User: The target is a DUF2249 domain-containing protein from Duganella, possibly just one domain of it, and the binder is an 83-residue minibinder.

Target: MNSALAPGASSRLLDVGGLEPPEPMVRILEALDTLAPPERLRVLIDREPVPLYRILLRNGYQYHSAVTDEQRYQVTIWLADGA

Starting binder: DNNLGVYLEPFPHKGKYLLVVFIVVRKPSGRLRVDVVVIGTSSDLKELKKALEKFIENIDDSDDGKYIKEELKKQLEELFPNQ

The two are predicted to dock like this:
Amino acid sequence: MNSALAPGASSRLLDVGGLEPPEPMVRILEALDTLAPPERLRVLIDREPVPLYRILLRNGYQYHSAVTDEQRYQVTIWLADGA
Amino acid sequence: DNNLGVYLEPFPHKGKYLLVVFIVVRKPSGRLRVDVVVIGTSSDLKELKKALEKFIENIDDSDDGKYIKEELKKQLEELFPNQ
């Protein structure tokens, strides 16, 4: 079963735009504490959070990053099955 | 250790660098705990390196403290390789 096709009712939006470093990273990492399947965390952020990616992978998460129309980043995060 | 992750990250911000340590713990309960330590903000990389070295020296000698020191020393060498 592909849980990625579930309705968007299981997503939570976190907008960390306009925040000074390291606050965007802090908020994202704290939000991960309560993230469980099938919920996805959608993050809007002003700069690509490259340091976040290795933290996510090392802790059992997967992500998808895309640039928005306003040249911000949307990073969608979820807990990988079997992690 | 697979339950304790240490991440040294520089954030470029307003012509300076903000140097931060993230300490990430995945507990058996599934909870994710994050401790954040700001080492310093400076345009002078030598000042940031010295501040990080001082922080490392002051970490206790507990099992976790020893691991954090070892990880930070490794990442310090990666971040400041010619000094």

Where do they meet?

Reply: The target offers a loop bearing E20, P21 and P22, a helical stretch with M25, V26, L29, L32 and D33, and another with P51, R54, I55, R58 and N59. Its strand residues Y61 and L79 complete the site, which the binder covers with three strands.

All structures and outcomes here come from computer prediction, and none is measured. Each mutant is built on the best design so far, and its substitutions carry forward only if it improves on that design.

User: Would a binder with L8F and K14E outcompete the starting design?

Reply: No, it is predicted to lose by a wide margin. Binder K14, in a loop, forms a salt bridge with target E20, and glutamate puts like charges together instead. That repulsion is a plausible cause, though L8F, which loses a faint touch with target R54, may contribute.

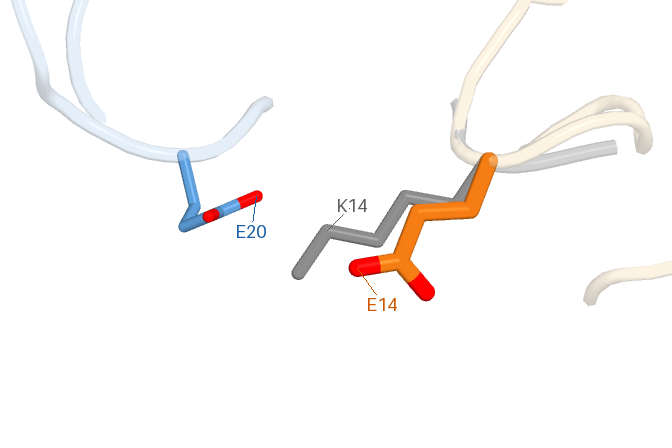
K14E beside target E20, with the old side chain gray, the new one orange and target residues blue. The close-ups each come from a single predicted structure, whose polar contacts are dashed; the text follows the consensus of the predictions, so the two can differ.

User: Is F11Y with F22W favourable for binding?

Reply: No, it is computed to be very unfavourable. On the first strand, binder position 11 leaves target P21 and M25 for P51. On the second, tryptophan keeps the phenylalanine's contacts with target M25 and L29 and adds P22 and V26. Binder V24 gains target I55, but binder V20 and V36 lose P22 and V26, so the larger ring may be displacing its neighbours.

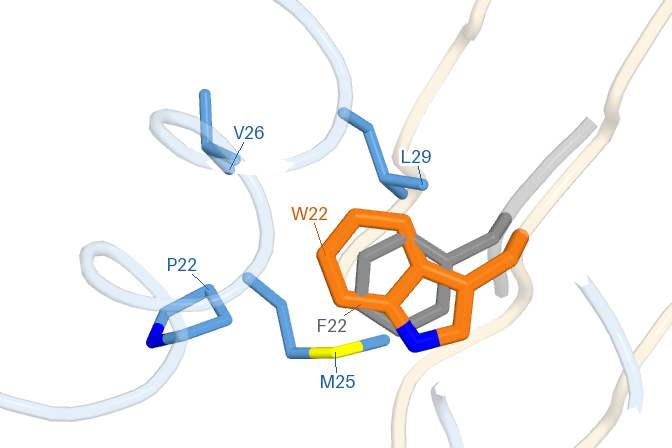
F22W with target P22, M25, V26 and L29.

User: Give me a call on R26Q with L32M: keep, cut or indifferent?

Reply: Cut; predicted binding worsens sharply. Binder R26 hydrogen-bonds to the backbone of target N59 and to Y61, and the shorter glutamine reaches only N59. On the third strand, methionine preserves the leucine's contacts with target L32, N59 and the D33 backbone, and adds Y61. The lost hydrogen bond is a suspect, but neither substitution is tested alone.

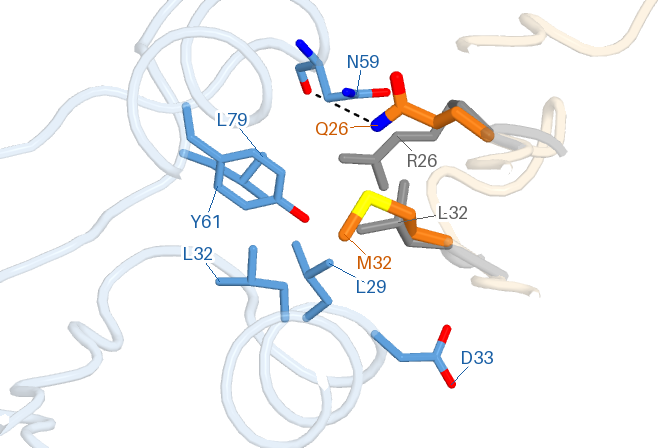
L32M and R26Q with target L29, L32, D33, N59, Y61 and L79.

User: Would E9F with V34L bind better or worse than the best design so far?

Reply: Neither; the prediction is about the same, so they are not retained. Binder position 9, on the first strand, stays against target P51 but gives up its salt bridge with R54. On the third strand, leucine adds target V26 to the valine's contact with L29. Either the salt bridge matters little or the added nonpolar contact offsets it.

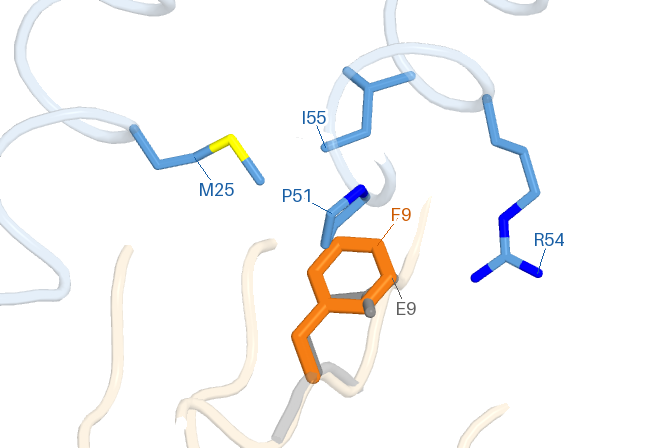
E9F with target M25, P51, R54 and I55.

User: True or false: F11W, R31Y and L32F would cost the binder some binding.

Reply: True, a large loss is predicted. The mutant cannot be placed reliably, so its contacts are unknown. Tyrosine cannot reproduce binder R31's salt bridge with target D33, and bigger side chains at 11 and 32 may crowd the surfaces they cover.

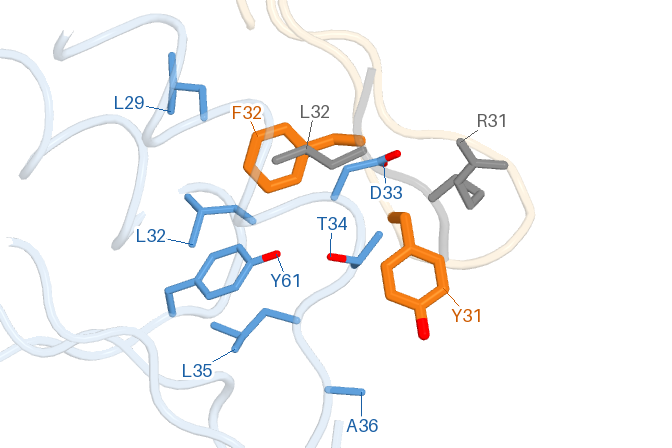
L32F and R31Y with target L29, L32, D33, T34, L35, A36 and Y61.

User: Would E9P with L32Q outcompete the best design so far?

Reply: No, it is expected to fall far behind, and its binding position is uncertain. Proline lacks the backbone NH used in strand pairing and may distort the first strand. Glutamine puts a polar group where the binder's leucine meets target L32. Either could be responsible.

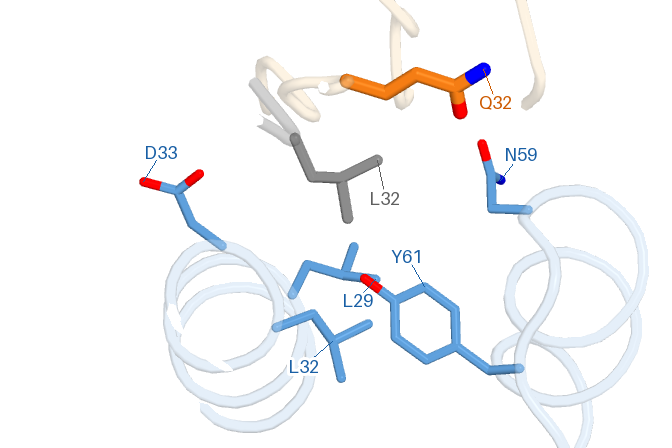
L32Q, with the mutant overlaid on the earlier design's pose, near target L29, L32, D33, N59 and Y61.

User: Are E9D and R26K favourable together?

Reply: No, they are strongly unfavourable in the prediction. Both preserve charge, yet the binder shifts. Its aspartate pairs with target R47, leaving P51 and R54, while its lysine only grazes N59 and loses the arginine's hydrogen bonds. Binder F11 also comes off target M25. Reach and shape appear to matter beyond charge.

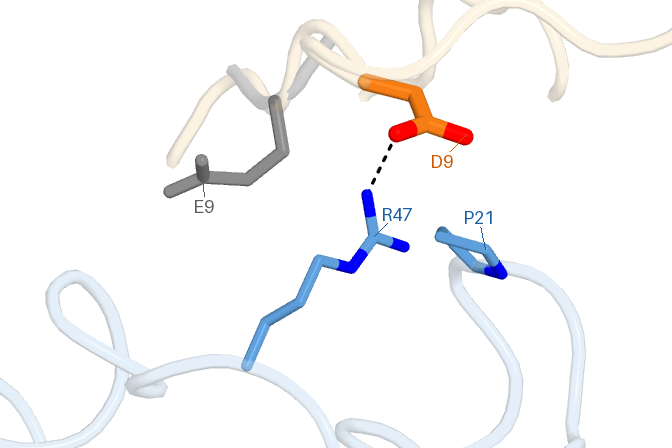
E9D, with the old binder overlaid on the new pose, near target P21 and R47.

User: Keep, cut or indifferent on G5S, S62G and K74A?

Reply: Keep; predicted binding improves, and this becomes the best design so far. None of the original residues contacts the target consistently. Afterwards binder S5, on the first strand, just brushes target N59, while G62 in a loop and A74 in the second helix still make no lasting contact. The contacts do not explain the gain.

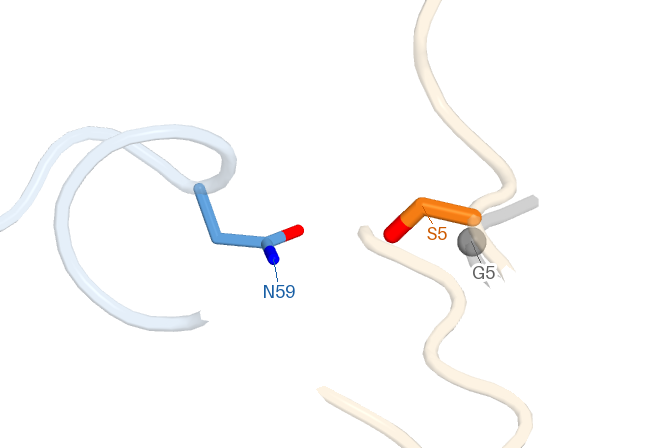
G5S beside target N59.

User: Would a mutant with E9K and F22G bind the target better or worse than the best design so far?

Reply: Much worse, as modelled, with no dependable placement. Glycine removes the binder's ring from target M25 and L29, probably leaving a gap, and may weaken the strand. Lysine brings positive charge near target R54, the glutamate's former partner. Their effects cannot be separated.

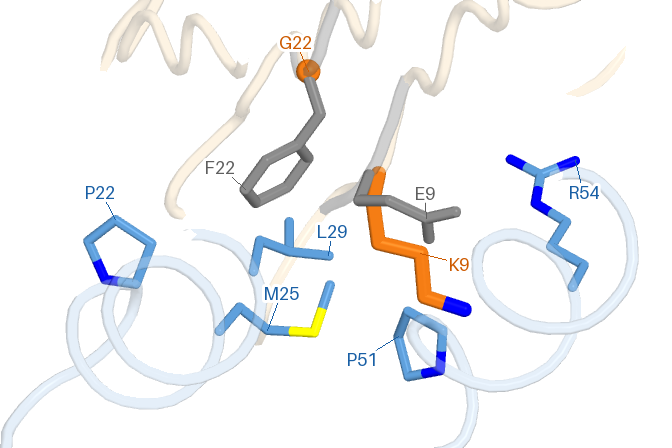
E9K and F22G, with the mutant overlaid on the earlier design's pose, near target P22, M25, L29, P51 and R54.

User: True or false: V34W with Q75Y would give up some binding.

Reply: True, the computed loss is large. Binder Q75, in the second helix, hydrogen-bonds to target R54 in the best design so far, whereas tyrosine hardly reaches it. Tryptophan keeps target L29 and adds E30. Binder F11, F22 and V38 gain target P51, I55 and P22 respectively, but binder F11 and L18 lose P22. The added bulk may be disturbing the fit.

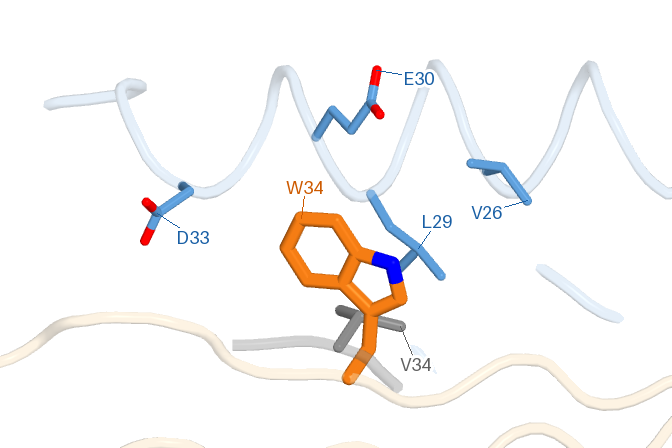
V34W with target V26, L29, E30 and D33.

User: Would a mutant with F22T, L32R and R33Y outcompete the best design so far?

Reply: No, it is predicted to lose heavily, and no trustworthy pose emerges. Threonine offers much less cover for target M25 and L29, and arginine puts charge at a largely nonpolar contact. Binder R33, on the third strand, has no stable target partner to lose in this design, so the other two are likelier causes.

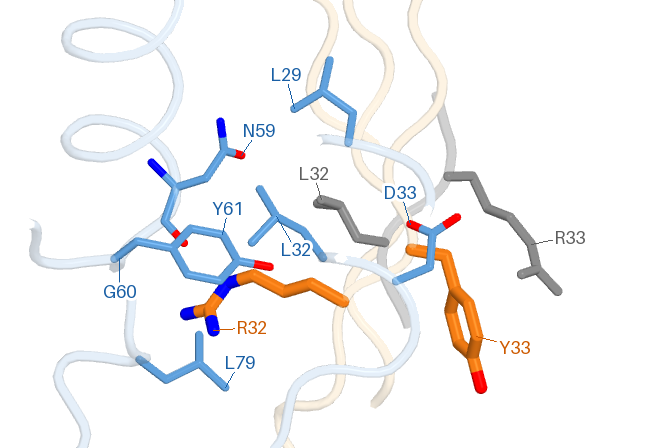
L32R and R33Y with target L29, L32, D33, N59, G60, Y61 and L79.

User: Is N3H with E9V a favourable change?

Reply: Yes, it is predicted to be favourable, and both join the new best design so far. Valine keeps the contact with target P51 without the R54 salt bridge, and histidine lightly touches target R58 and N59, where the asparagine had no regular contact. Valine suits both a strand and a proline's nonpolar ring, which may help, but the credit belongs to the pair.

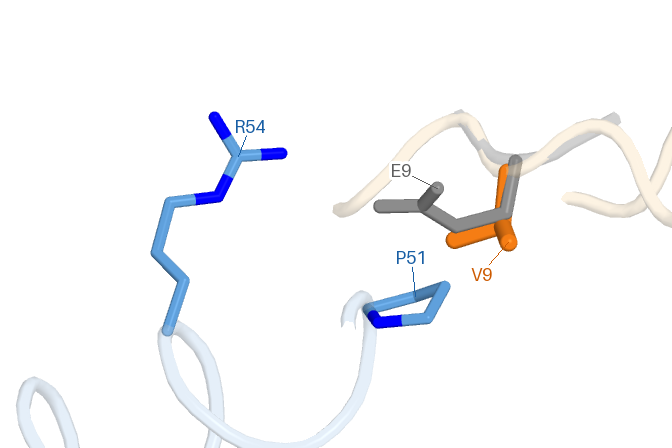
E9V with target P51 and R54.

User: What is the call on K14R, L18V and R31N?

Reply: Indifferent; predicted binding is roughly flat, so they are left out. Arginine maintains the salt bridge with target E20. On the second strand, the smaller valine only skims target P21 and P22, while binder V38 picks up P22. Asparagine trades a salt bridge with target D33 for a hydrogen bond to its backbone. Binder R33, which also pairs with D33 in the best design so far, lets go too, suggesting these bridges are replaceable.

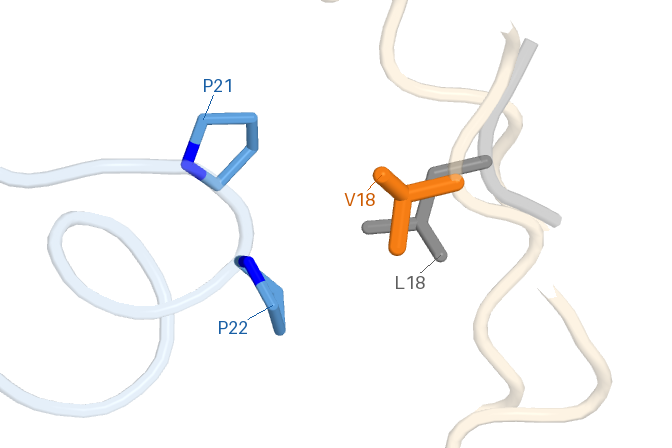
L18V with target P21 and P22.

User: Would L18E with L32Y bind better or worse?

Reply: Far worse, by the prediction, with the binder's placement unresolved. Glutamate replaces a leucine lying against target P21 and P22 with a charge those rings cannot complement. Tyrosine may be too bulky for the leucine's place beside target L32 and N59.

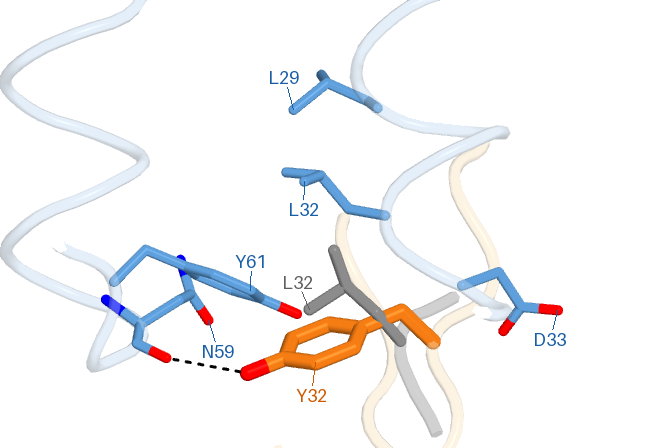
L32Y with target L29, L32, D33, N59 and Y61.

User: True or false: L18F, V20G and L32E would weaken binding.

Reply: True, it is expected to weaken greatly, and there is no reliable pose to inspect. Glycine removes the binder side chain resting on target P22, phenylalanine may crowd the same proline loop, and glutamate brings negative charge near target D33. Any of these could contribute.

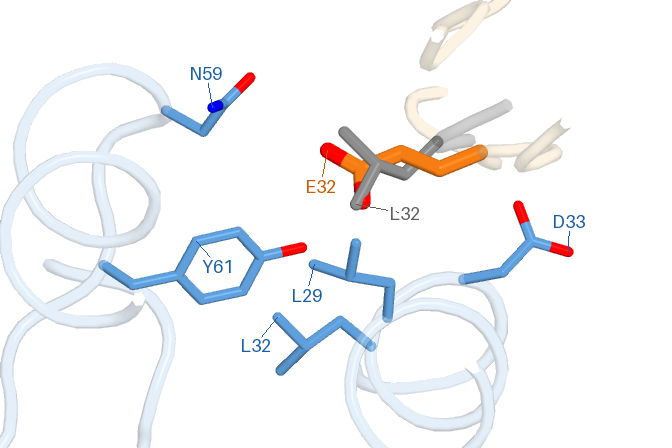
L32E with target L29, L32, D33, N59 and Y61.

User: Would V20I, R31Q and L32R outcompete the best design so far?

Reply: No, the mutant is predicted to bind worse. The binder adopts a different pose. Its isoleucine still meets target P22, but its glutamine loses D33. The new arginine forms a salt bridge with target D33, hydrogen-bonds to its backbone and touches T34, abandoning target L32 and N59. Those polar contacts apparently do not make up for what is lost.

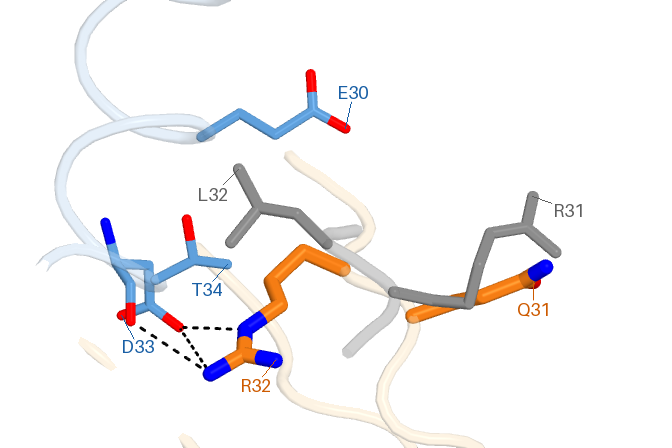
L32R and R31Q, with the old binder overlaid on the new pose, near target E30, D33 and T34.

User: Which design is best overall?

Reply: The one carrying N3H, G5S, E9V, S62G and K74A. It is predicted to bind far better than the start, with a confidently modelled interface.

Final binder: DNHLSVYLVPFPHKGKYLLVVFIVVRKPSGRLRVDVVVIGTSSDLKELKKALEKFIENIDDGDDGKYIKEELKAQLEELFPNQ

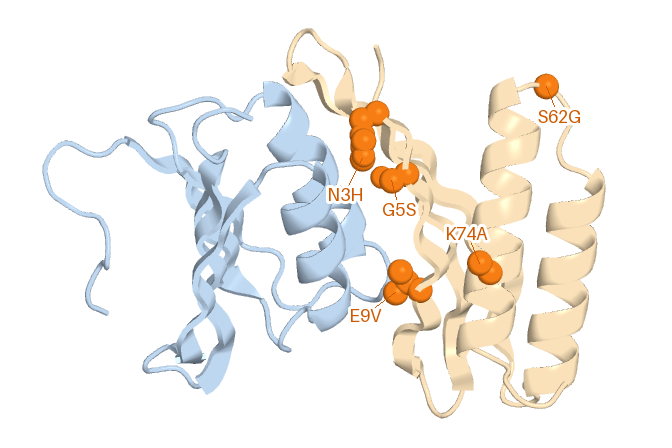
The whole final complex, with the target pale blue, the binder pale orange and side chains that differ from the start as orange spheres.

User: What does this target want from a binder?

Reply: The predictions favor a closely fitting nonpolar face. Binder F11, L18 and V20 cover the target's P21 and P22 loop, F22 covers M25 and L29, and V34 and V36 meet L29 and V26. Binder Y7 lies along target R54, I55 and R58 and hydrogen-bonds to N59, while valine at 9 meets P51 without needing a charge. Leucine is favored at binder position 32, since every mutant replacing it fares worse, though always alongside other substitutions.

Among polar contacts, the predictions favor lysine or arginine at binder position 14 for target E20, and arginine at 26 for the N59 backbone and Y61. The salt bridges from binder R31 and R33 to target D33 look more negotiable.

As far as these combined substitutions can show, the things to avoid are like charges facing each other, glycine at binder positions 20 and 22, proline in the first strand, charge at 18 or 32, and oversized rings in the nonpolar face.